# Side-chain swaps in an antibody against a SUF system Fe-S cluster assembly regulator

The target was a SUF system Fe-S cluster assembly regulator from unclassified Gammaproteobacteria.

Target sequence: MLRISKLTDYATLIMSHLAADPERLESAAVIADALHLGLPTVSKLLKLLADAGLVTSARGSDGGYRLARSPAQITLSDVIAAIDGDLALTICCEGDKLCSLNMTCTIQDNWKVINHMVQDLLAQFTVKDMTSPLRSKSWLYGK

Starting antibody Fv, with heavy chain (HC) and light chain (LC) each numbered sequentially: VH: EVQLVESGGGLVQPGGSLRLSCAASGFTILLYNIHWVRQAPGKGLEWVAAIRAILDDIYYADSVKGRFTISADTSKNTAYLQMNSLRAEDTAVYYCSRRLPGLPPDVWGQGTLVTVSS VL: DIQMTQSPSSLSASVGDRVTITCRASQDIDKTLAWYQQKPGKAPKLLIYSATNLQSGVPSRFSGSRSGTDFTLTISSLQPEDFATYYCQQYYDYPFTFGQGTKVEIK

Folding the sequences together gives this model.
Amino acid sequence: MLRISKLTDYATLIMSHLAADPERLESAAVIADALHLGLPTVSKLLKLLADAGLVTSARGSDGGYRLARSPAQITLSDVIAAIDGDLALTICCEGDKLCSLNMTCTIQDNWKVINHMVQDLLAQFTVKDMTSPLRSKSWLYGK
Amino acid sequence: EVQLVESGGGLVQPGGSLRLSCAASGFTILLYNIHWVRQAPGKGLEWVAAIRAILDDIYYADSVKGRFTISADTSKNTAYLQMNSLRAEDTAVYYCSRRLPGLPPDVWGQGTLVTVSS
Amino acid sequence: DIQMTQSPSSLSASVGDRVTITCRASQDIDKTLAWYQQKPGKAPKLLIYSATNLQSGVPSRFSGSRSGTDFTLTISSLQPEDFATYYCQQYYDYPFTFGQGTKVEIK
């Protein structure tokens, strides 16, 4: 089953919260309080997001965190990669595997295609999109 | 492999209408943002419109709002630009391109010429 | 709207010259700037994305740099195929505006 971690879910909440006022710096404690999450969890996630270049931090009395880029430029694929690493639907998508059978190699190539399409789908949705209901866009019903 | 092909350009009188097509191959337009960019003869590039088909997000340059309509038909893997109330200043080569959020357009079509004159 | 001021509008250079083209954004756009090359009768070709990243298949003589809202495209040793018009584009926010272009001509 394809599943994102709870930490990625929480990271998405943090990013959506910061997207509401992208220019404002907020401390980890203020973010944790606003989201009703544990401070150690929020601090860990902010560090991972900063290491991935998705948030920036400043120290001092006016310090805190803010988004490193526009919320319309940060994708769910970016957030997932920062917390859970690169998406791989099967072990074959994580790198080279021995393939001595033509049928086996064909299936491996097909999974790589499907994996790439899933990555592209996740790259279409941004942190900005997550701040409002997706269903209000009617993309499923009026294509 | 990945291609965009524009069509539908031609000569049209001021006040007339024209529909451009952007046929995609090697990828699905459902998973990319499609943009129209134009270039008047001897001039620079001007962004015109964009659509993200999966969310039906649509954006227009102020110079074309209310006159142009961008759309996508995912079953034909084709985007369209319906141009109404055409003016002489709309004369240009029209390109379509694709992008993902956070990245610039990476694949462009060859362009189709639209000429608006009496 | 974000204005992109590109300079120079044209320049003349010889094969082997180092060429520098600049773009200034009217506001902070982070790194969301692209450079394109366009030859007559052709579509633009992406050279640089995210201000400094070389697009796949583009020769390493092309490079990009950023200092605040000032962006630079550099061609370290100009080749005959590099005579073209170059554009910057911001993709920070709609409308995605272009610089006016820089025509690089044979001296």

Every structure and every effect on binding described here came from calculation, not from experiment.

## Target Gln73 and the helix from Met117 to Gln124

The first trial made the swap LC Y92T in CDR-L3. LC Tyr92 rested against target Ser70 and formed a backbone hydrogen bond to target Gln73. Predicted binding was about the same, and the starting design remained the current lead. The threonine kept the hydrogen bond but gave up the Ser70 contact, which suggested that the aromatic ring contributed little.

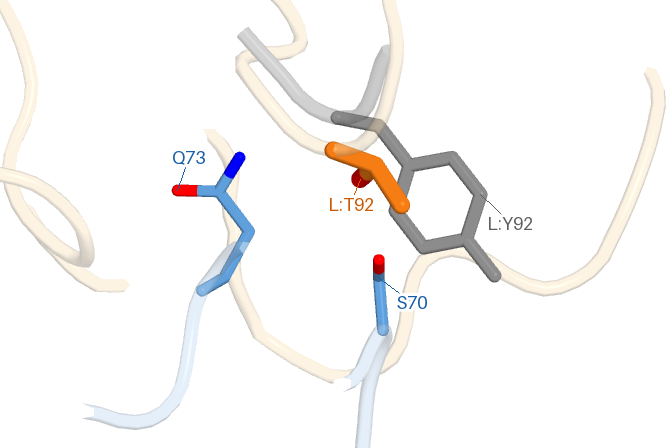
LC Y92T beside target Ser70 and Gln73, with the old side chain in gray, the new one in orange and target residues in blue. In every panel, a dashed line is a polar contact in that particular model; the text goes by what most predictions agree on, which may be fewer bonds.

Trial 2 tried HC L31N in CDR-H1. HC Leu31 lay against Met117, Asp120 and Leu121 on a target helix, with a backbone hydrogen bond to target Gln124. The modelled interaction got weaker, so the leucine stayed. The variant could not be placed reliably, but a small polar amide was probably a poor match for the greasy methionine and leucine side chains.

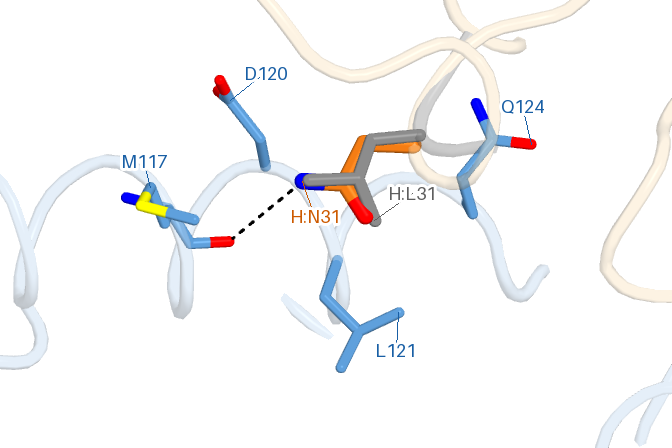
HC L31N with target Met117, Asp120, Leu121 and Gln124.

Trial 3 paired HC R99P and HC L100N in CDR-H3. HC Arg99 only grazed target Gln73 and Gln124, and HC Leu100 had similarly faint contact with target Asp120 and Gln124. The calculation disfavored the pair, and neither swap was kept. No dependable binding geometry emerged. Proline restricts the backbone and may have reshaped the loop, though its effect could not be separated from that of the asparagine.

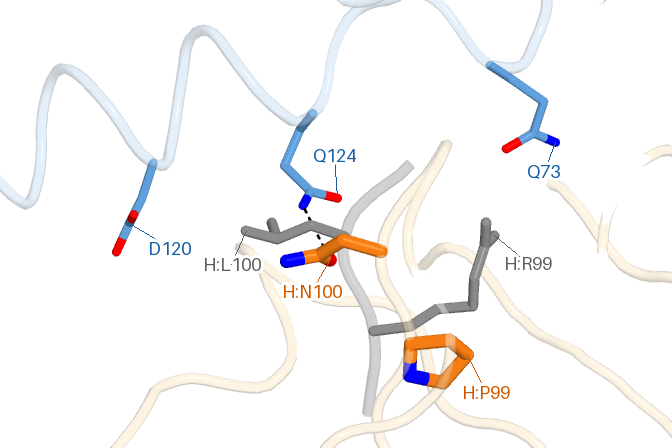
HC R99P and HC L100N near target Gln73, Asp120 and Gln124.

In trial 4, HC L55F in CDR-H2 came with HC L100P. HC Leu55 nestled among target Phe125, Asp129, Leu134 and Lys137, while HC Leu100 just brushed the helix. Computed binding went down sharply, and the current lead was unchanged. The new contacts were too uncertain to read. A bulky ring may have crowded the leucine's site, the proline may have distorted CDR-H3, or both.

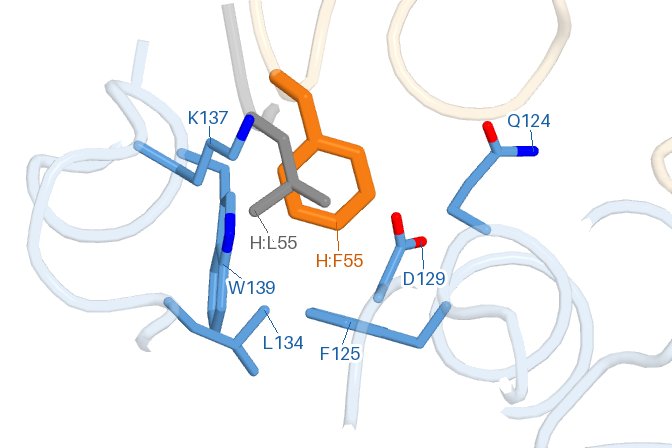
HC L55F among target Phe125, Asp129, Leu134 and Lys137.

Trial 5 combined HC Y32F with LC Y92K. HC Tyr32, in CDR-H1, leaned on target Asp120 and hydrogen-bonded to it, while LC Tyr92 met target Ser70 and Gln73. The modelled interaction hardly changed, and the swaps were set aside. Phenylalanine, lacking the hydroxyl, lost the hydrogen bond but still lay against Asp120. The lysine only skimmed Gln73, and a backbone hydrogen bond from HC Gly102 to that residue also disappeared. These bonds seemed dispensable, unless opposing effects had cancelled.

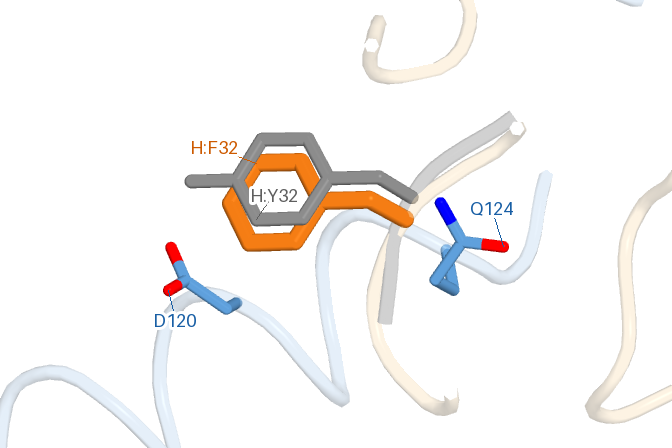
HC Y32F next to target Asp120 and Gln124.

Trial 6 made HC L31Q, again replacing the leucine that covered target Met117, Asp120 and Leu121. Predicted binding was weaker, and the swap was dropped. The model gave no trustworthy placement for this variant. Glutamine reaches farther than asparagine, so the two results together pointed to the polar amide, more than to length, as the likely problem.

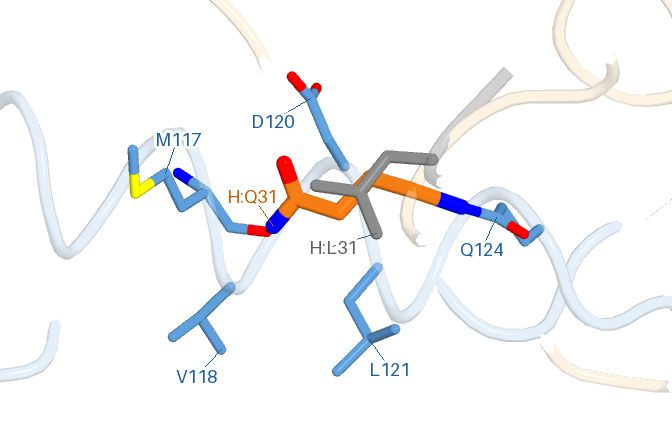
HC L31Q facing target Met117, Val118, Asp120, Leu121 and Gln124.

## The target loops at Ser70, Phe125 and Trp139, and the adjoining helix

Trial 7 introduced HC A53L in CDR-H2 and LC D30E in CDR-L1. HC Ala53 scarcely reached target Trp139, and LC Asp30 made only glancing contact with target Ala68 and Arg69. Computed binding went up, and both swaps entered the current lead.

HC Leu53 formed a backbone hydrogen bond to target Trp139. LC Glu30 settled against target Arg69 and Ser70 and hydrogen-bonded to the Ser70 backbone, while the bond from HC Gly102 to target Gln73 was lost. Glutamate's extra methylene plausibly supplied reach that aspartate lacked, and the leucine may have nudged its loop into a better position. Neither swap was tested alone, so the gain belonged to the pair.

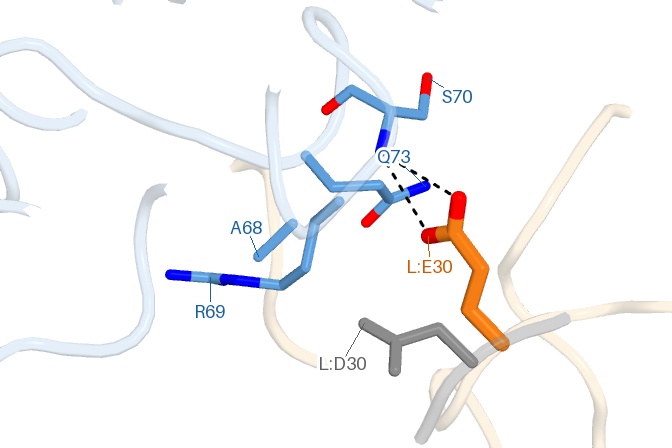
LC D30E alongside target Ala68, Arg69, Ser70 and Gln73.

Trial 8 tested HC L31T, at the leucine lying across target Met117, Asp120 and Leu121. The calculation showed no clear preference, and the current lead kept its leucine. Threonine lost Met117 but held on to Asp120, Leu121 and the backbone hydrogen bond to target Gln124. Its methyl group may have preserved enough nonpolar contact where the two amides had not.

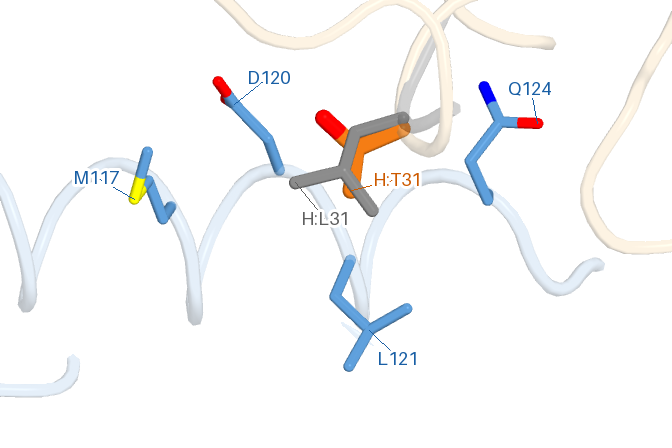
HC L31T opposite target Met117, Asp120, Leu121 and Gln124.

Trial 9 brought together HC N33I in CDR-H1 and HC I54V in CDR-H2. HC Asn33 hydrogen-bonded to target Gln124, and HC Ile54 sat against target Gln124, Phe125 and Trp139. The result was a weaker modelled interaction, and neither swap was carried forward.

The valine kept the same partners, but isoleucine at HC position 33 could not supply the hydrogen bond and hardly met Gln124. HC Tyr32 and HC Arg52 also lost their packing against target Asp120 and Gln124, respectively, although HC Leu55 gained contact with target Leu134. Removing a polar partner of Gln124 was a likely cause, but the smaller valine could have contributed.

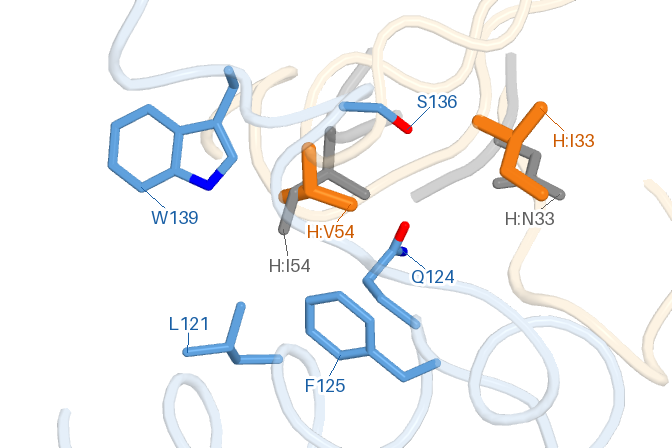
HC N33I and HC I54V with target Leu121, Gln124, Phe125, Ser136 and Trp139.

In trial 10, the swaps were HC I54N and HC P101E. HC Ile54 touched target Gln124 and the aromatic residues Phe125 and Trp139, while HC Pro101 in CDR-H3 pressed against target Gln124 and Thr126. Predicted binding was much weaker, and the current lead stood. With no reliable structure for the variant, the cause remained open. Each swap put a polar or charged group in place of a nonpolar contact, and such groups are costly to bury without a partner.

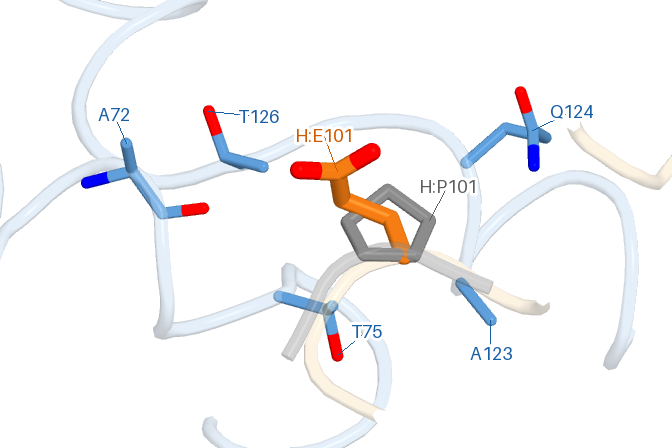
HC P101E, laid onto the earlier design's pose, near target Thr75, Ala123, Gln124 and Thr126.

Trial 11 joined HC N33L to HC L55S. In the current lead, HC Asn33 still hydrogen-bonded to target Gln124, and HC Leu55 rested on target Phe125. This combination was strongly disfavored by the calculation and was discarded. Its arrangement on the target was uncertain. A leucine side chain cannot hydrogen-bond and serine offers little surface to an aromatic ring, so the variant may have lost polar and nonpolar support at once.

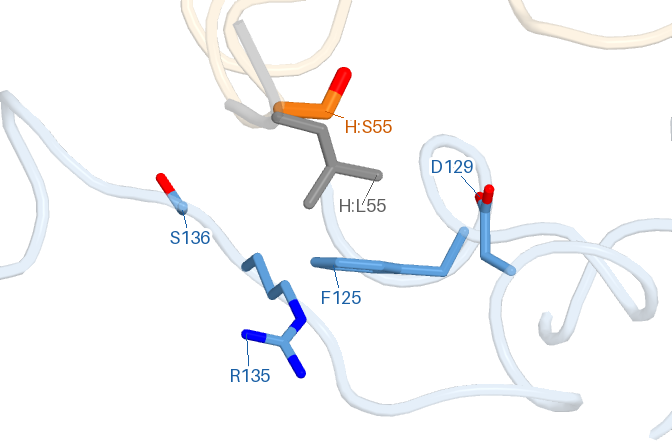
HC L55S, laid onto the earlier design's pose, beside target Phe125, Asp129, Arg135 and Ser136.

## CDR-H3 and the surface around target Gln124

Trial 12 made the single swap HC L103K. HC Leu103, in CDR-H3, had no consistent contact with the target. The modelled interaction got stronger, and this variant became the current lead. The lysine had no consistent contact either, so the contacts did not explain the gain. An effect on loop shape or overall charge was possible, but speculative.

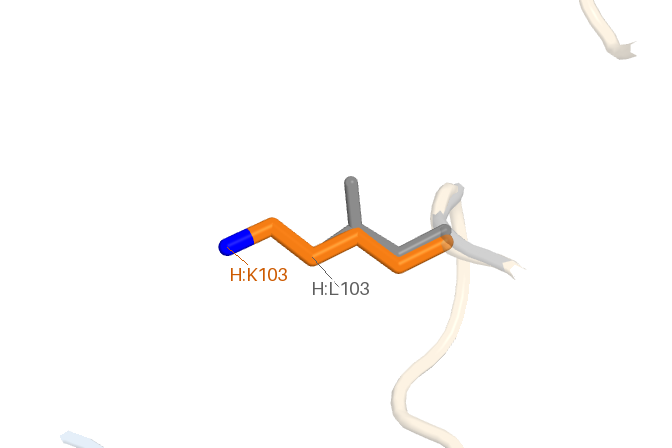
HC L103K, with no target residue close enough to be drawn.

Trial 13 turned to HC P101T, replacing the proline that lay against target Gln124 and Thr126. Computed binding went down steeply, so the proline was retained. The threonine variant could not be positioned with confidence. Because this swap came alone, it showed that the position itself was sensitive. The proline ring probably provided a compact contact surface, a restrained loop shape, or both, which would also fit the earlier loss involving glutamate.

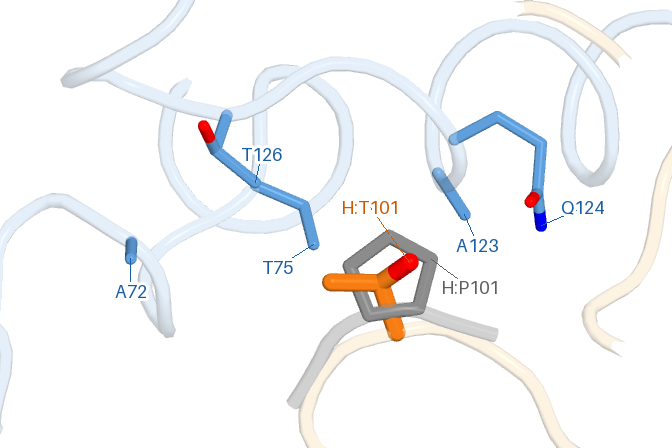
HC P101T near target Ala72, Thr75, Ala123, Gln124 and Thr126.

Trial 14 tried HC L100Q. In the current lead, HC Leu100 now rested against target Ala123 and Gln124. Predicted binding was stronger, and the swap was carried forward.

The glutamine kept the Ala123 contact and added hydrogen bonds to target Gln124 and the backbone of target Asp120. Elsewhere, HC Asp57 no longer sat close to the like charge of target Asp129, which may have eased some repulsion. Glutamine seemed to suit this site because its methylenes could pack while its amide reached polar partners. The asparagine and proline tried earlier lacked that reach, although each had come with another swap.

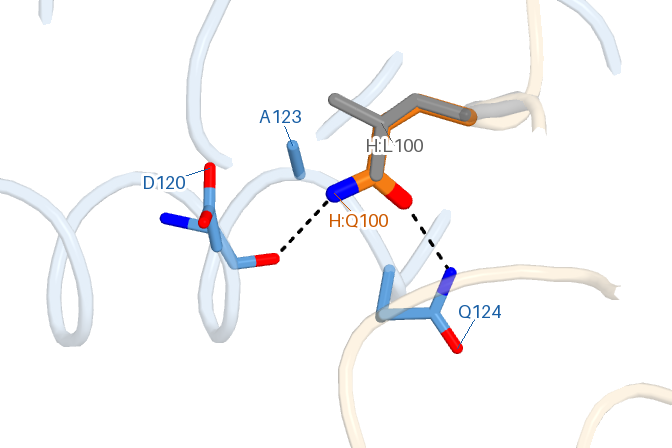
HC L100Q with target Asp120, Ala123 and Gln124.

## CDR-H2 and the target's C-terminal tail

Trial 15 made HC L53F. By this stage, the backbone hydrogen bond of HC Leu53 went to target Ser138. Computed binding stayed about level, and the leucine remained. Phenylalanine lost that bond and only brushed target Ser138 and Trp139, suggesting that neither the bond nor extra bulk mattered much here.

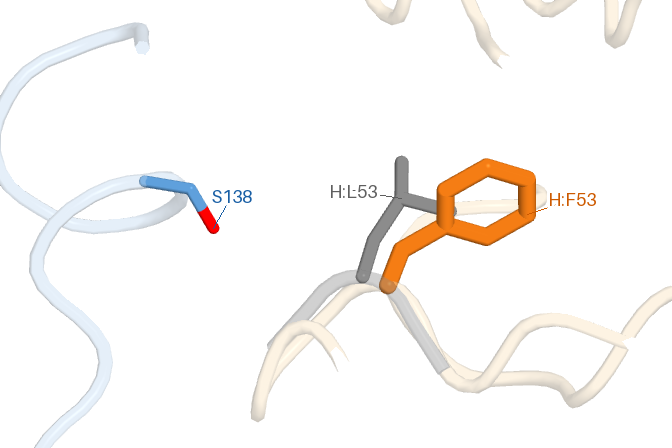
HC L53F beside target Ser138.

## The whole interface

The best design was the one from trial 14, carrying HC A53L, HC L100Q, HC L103K and LC D30E. Its predicted binding was far stronger than that of the starting antibody, and its interface was modelled with moderate confidence.

Final sequence: VH: EVQLVESGGGLVQPGGSLRLSCAASGFTILLYNIHWVRQAPGKGLEWVAAIRLILDDIYYADSVKGRFTISADTSKNTAYLQMNSLRAEDTAVYYCSRRQPGKPPDVWGQGTLVTVSS VL: DIQMTQSPSSLSASVGDRVTITCRASQDIEKTLAWYQQKPGKAPKLLIYSATNLQSGVPSRFSGSRSGTDFTLTISSLQPEDFATYYCQQYYDYPFTFGQGTKVEIK

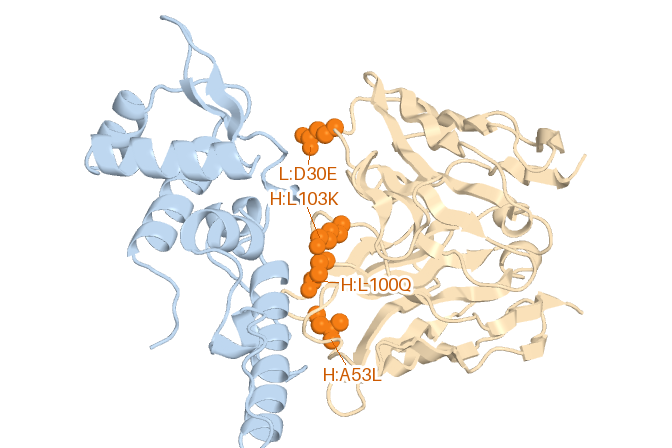
The final complex, with the target in pale blue, the binder in pale orange and side chains that differ from the start as orange spheres.

The predictions favored a binder that surrounded target Gln124 with hydrogen-bonding partners: amides at HC Asn33 and HC Gln100, the backbone of HC Leu31, and HC Arg52, which also formed a salt bridge with target Asp129. Around this polar center, they favored nonpolar side chains, with HC Leu31 on target Met117 and Leu121, HC Ile54 and HC Leu55 on target Phe125, and HC Pro101 on target Gln124 and Thr126.

At the edges, the calculation favored the longer acidic side chain of LC Glu30 together with HC Leu53, as well as lysine at HC position 103 for reasons that remained unclear. It tolerated threonine at HC position 31, phenylalanine at HC positions 32 and 53, and loss of the ring at LC position 92.

The clearest swaps to avoid, by these predictions, were an amide at HC position 31 and threonine in place of HC Pro101. Paired swaps gave less direct warnings against prolines at HC positions 99 and 100, aliphatic replacements for HC Asn33, polar residues at HC positions 54 and 55, glutamate at HC position 101, and an aromatic ring in place of HC Leu55.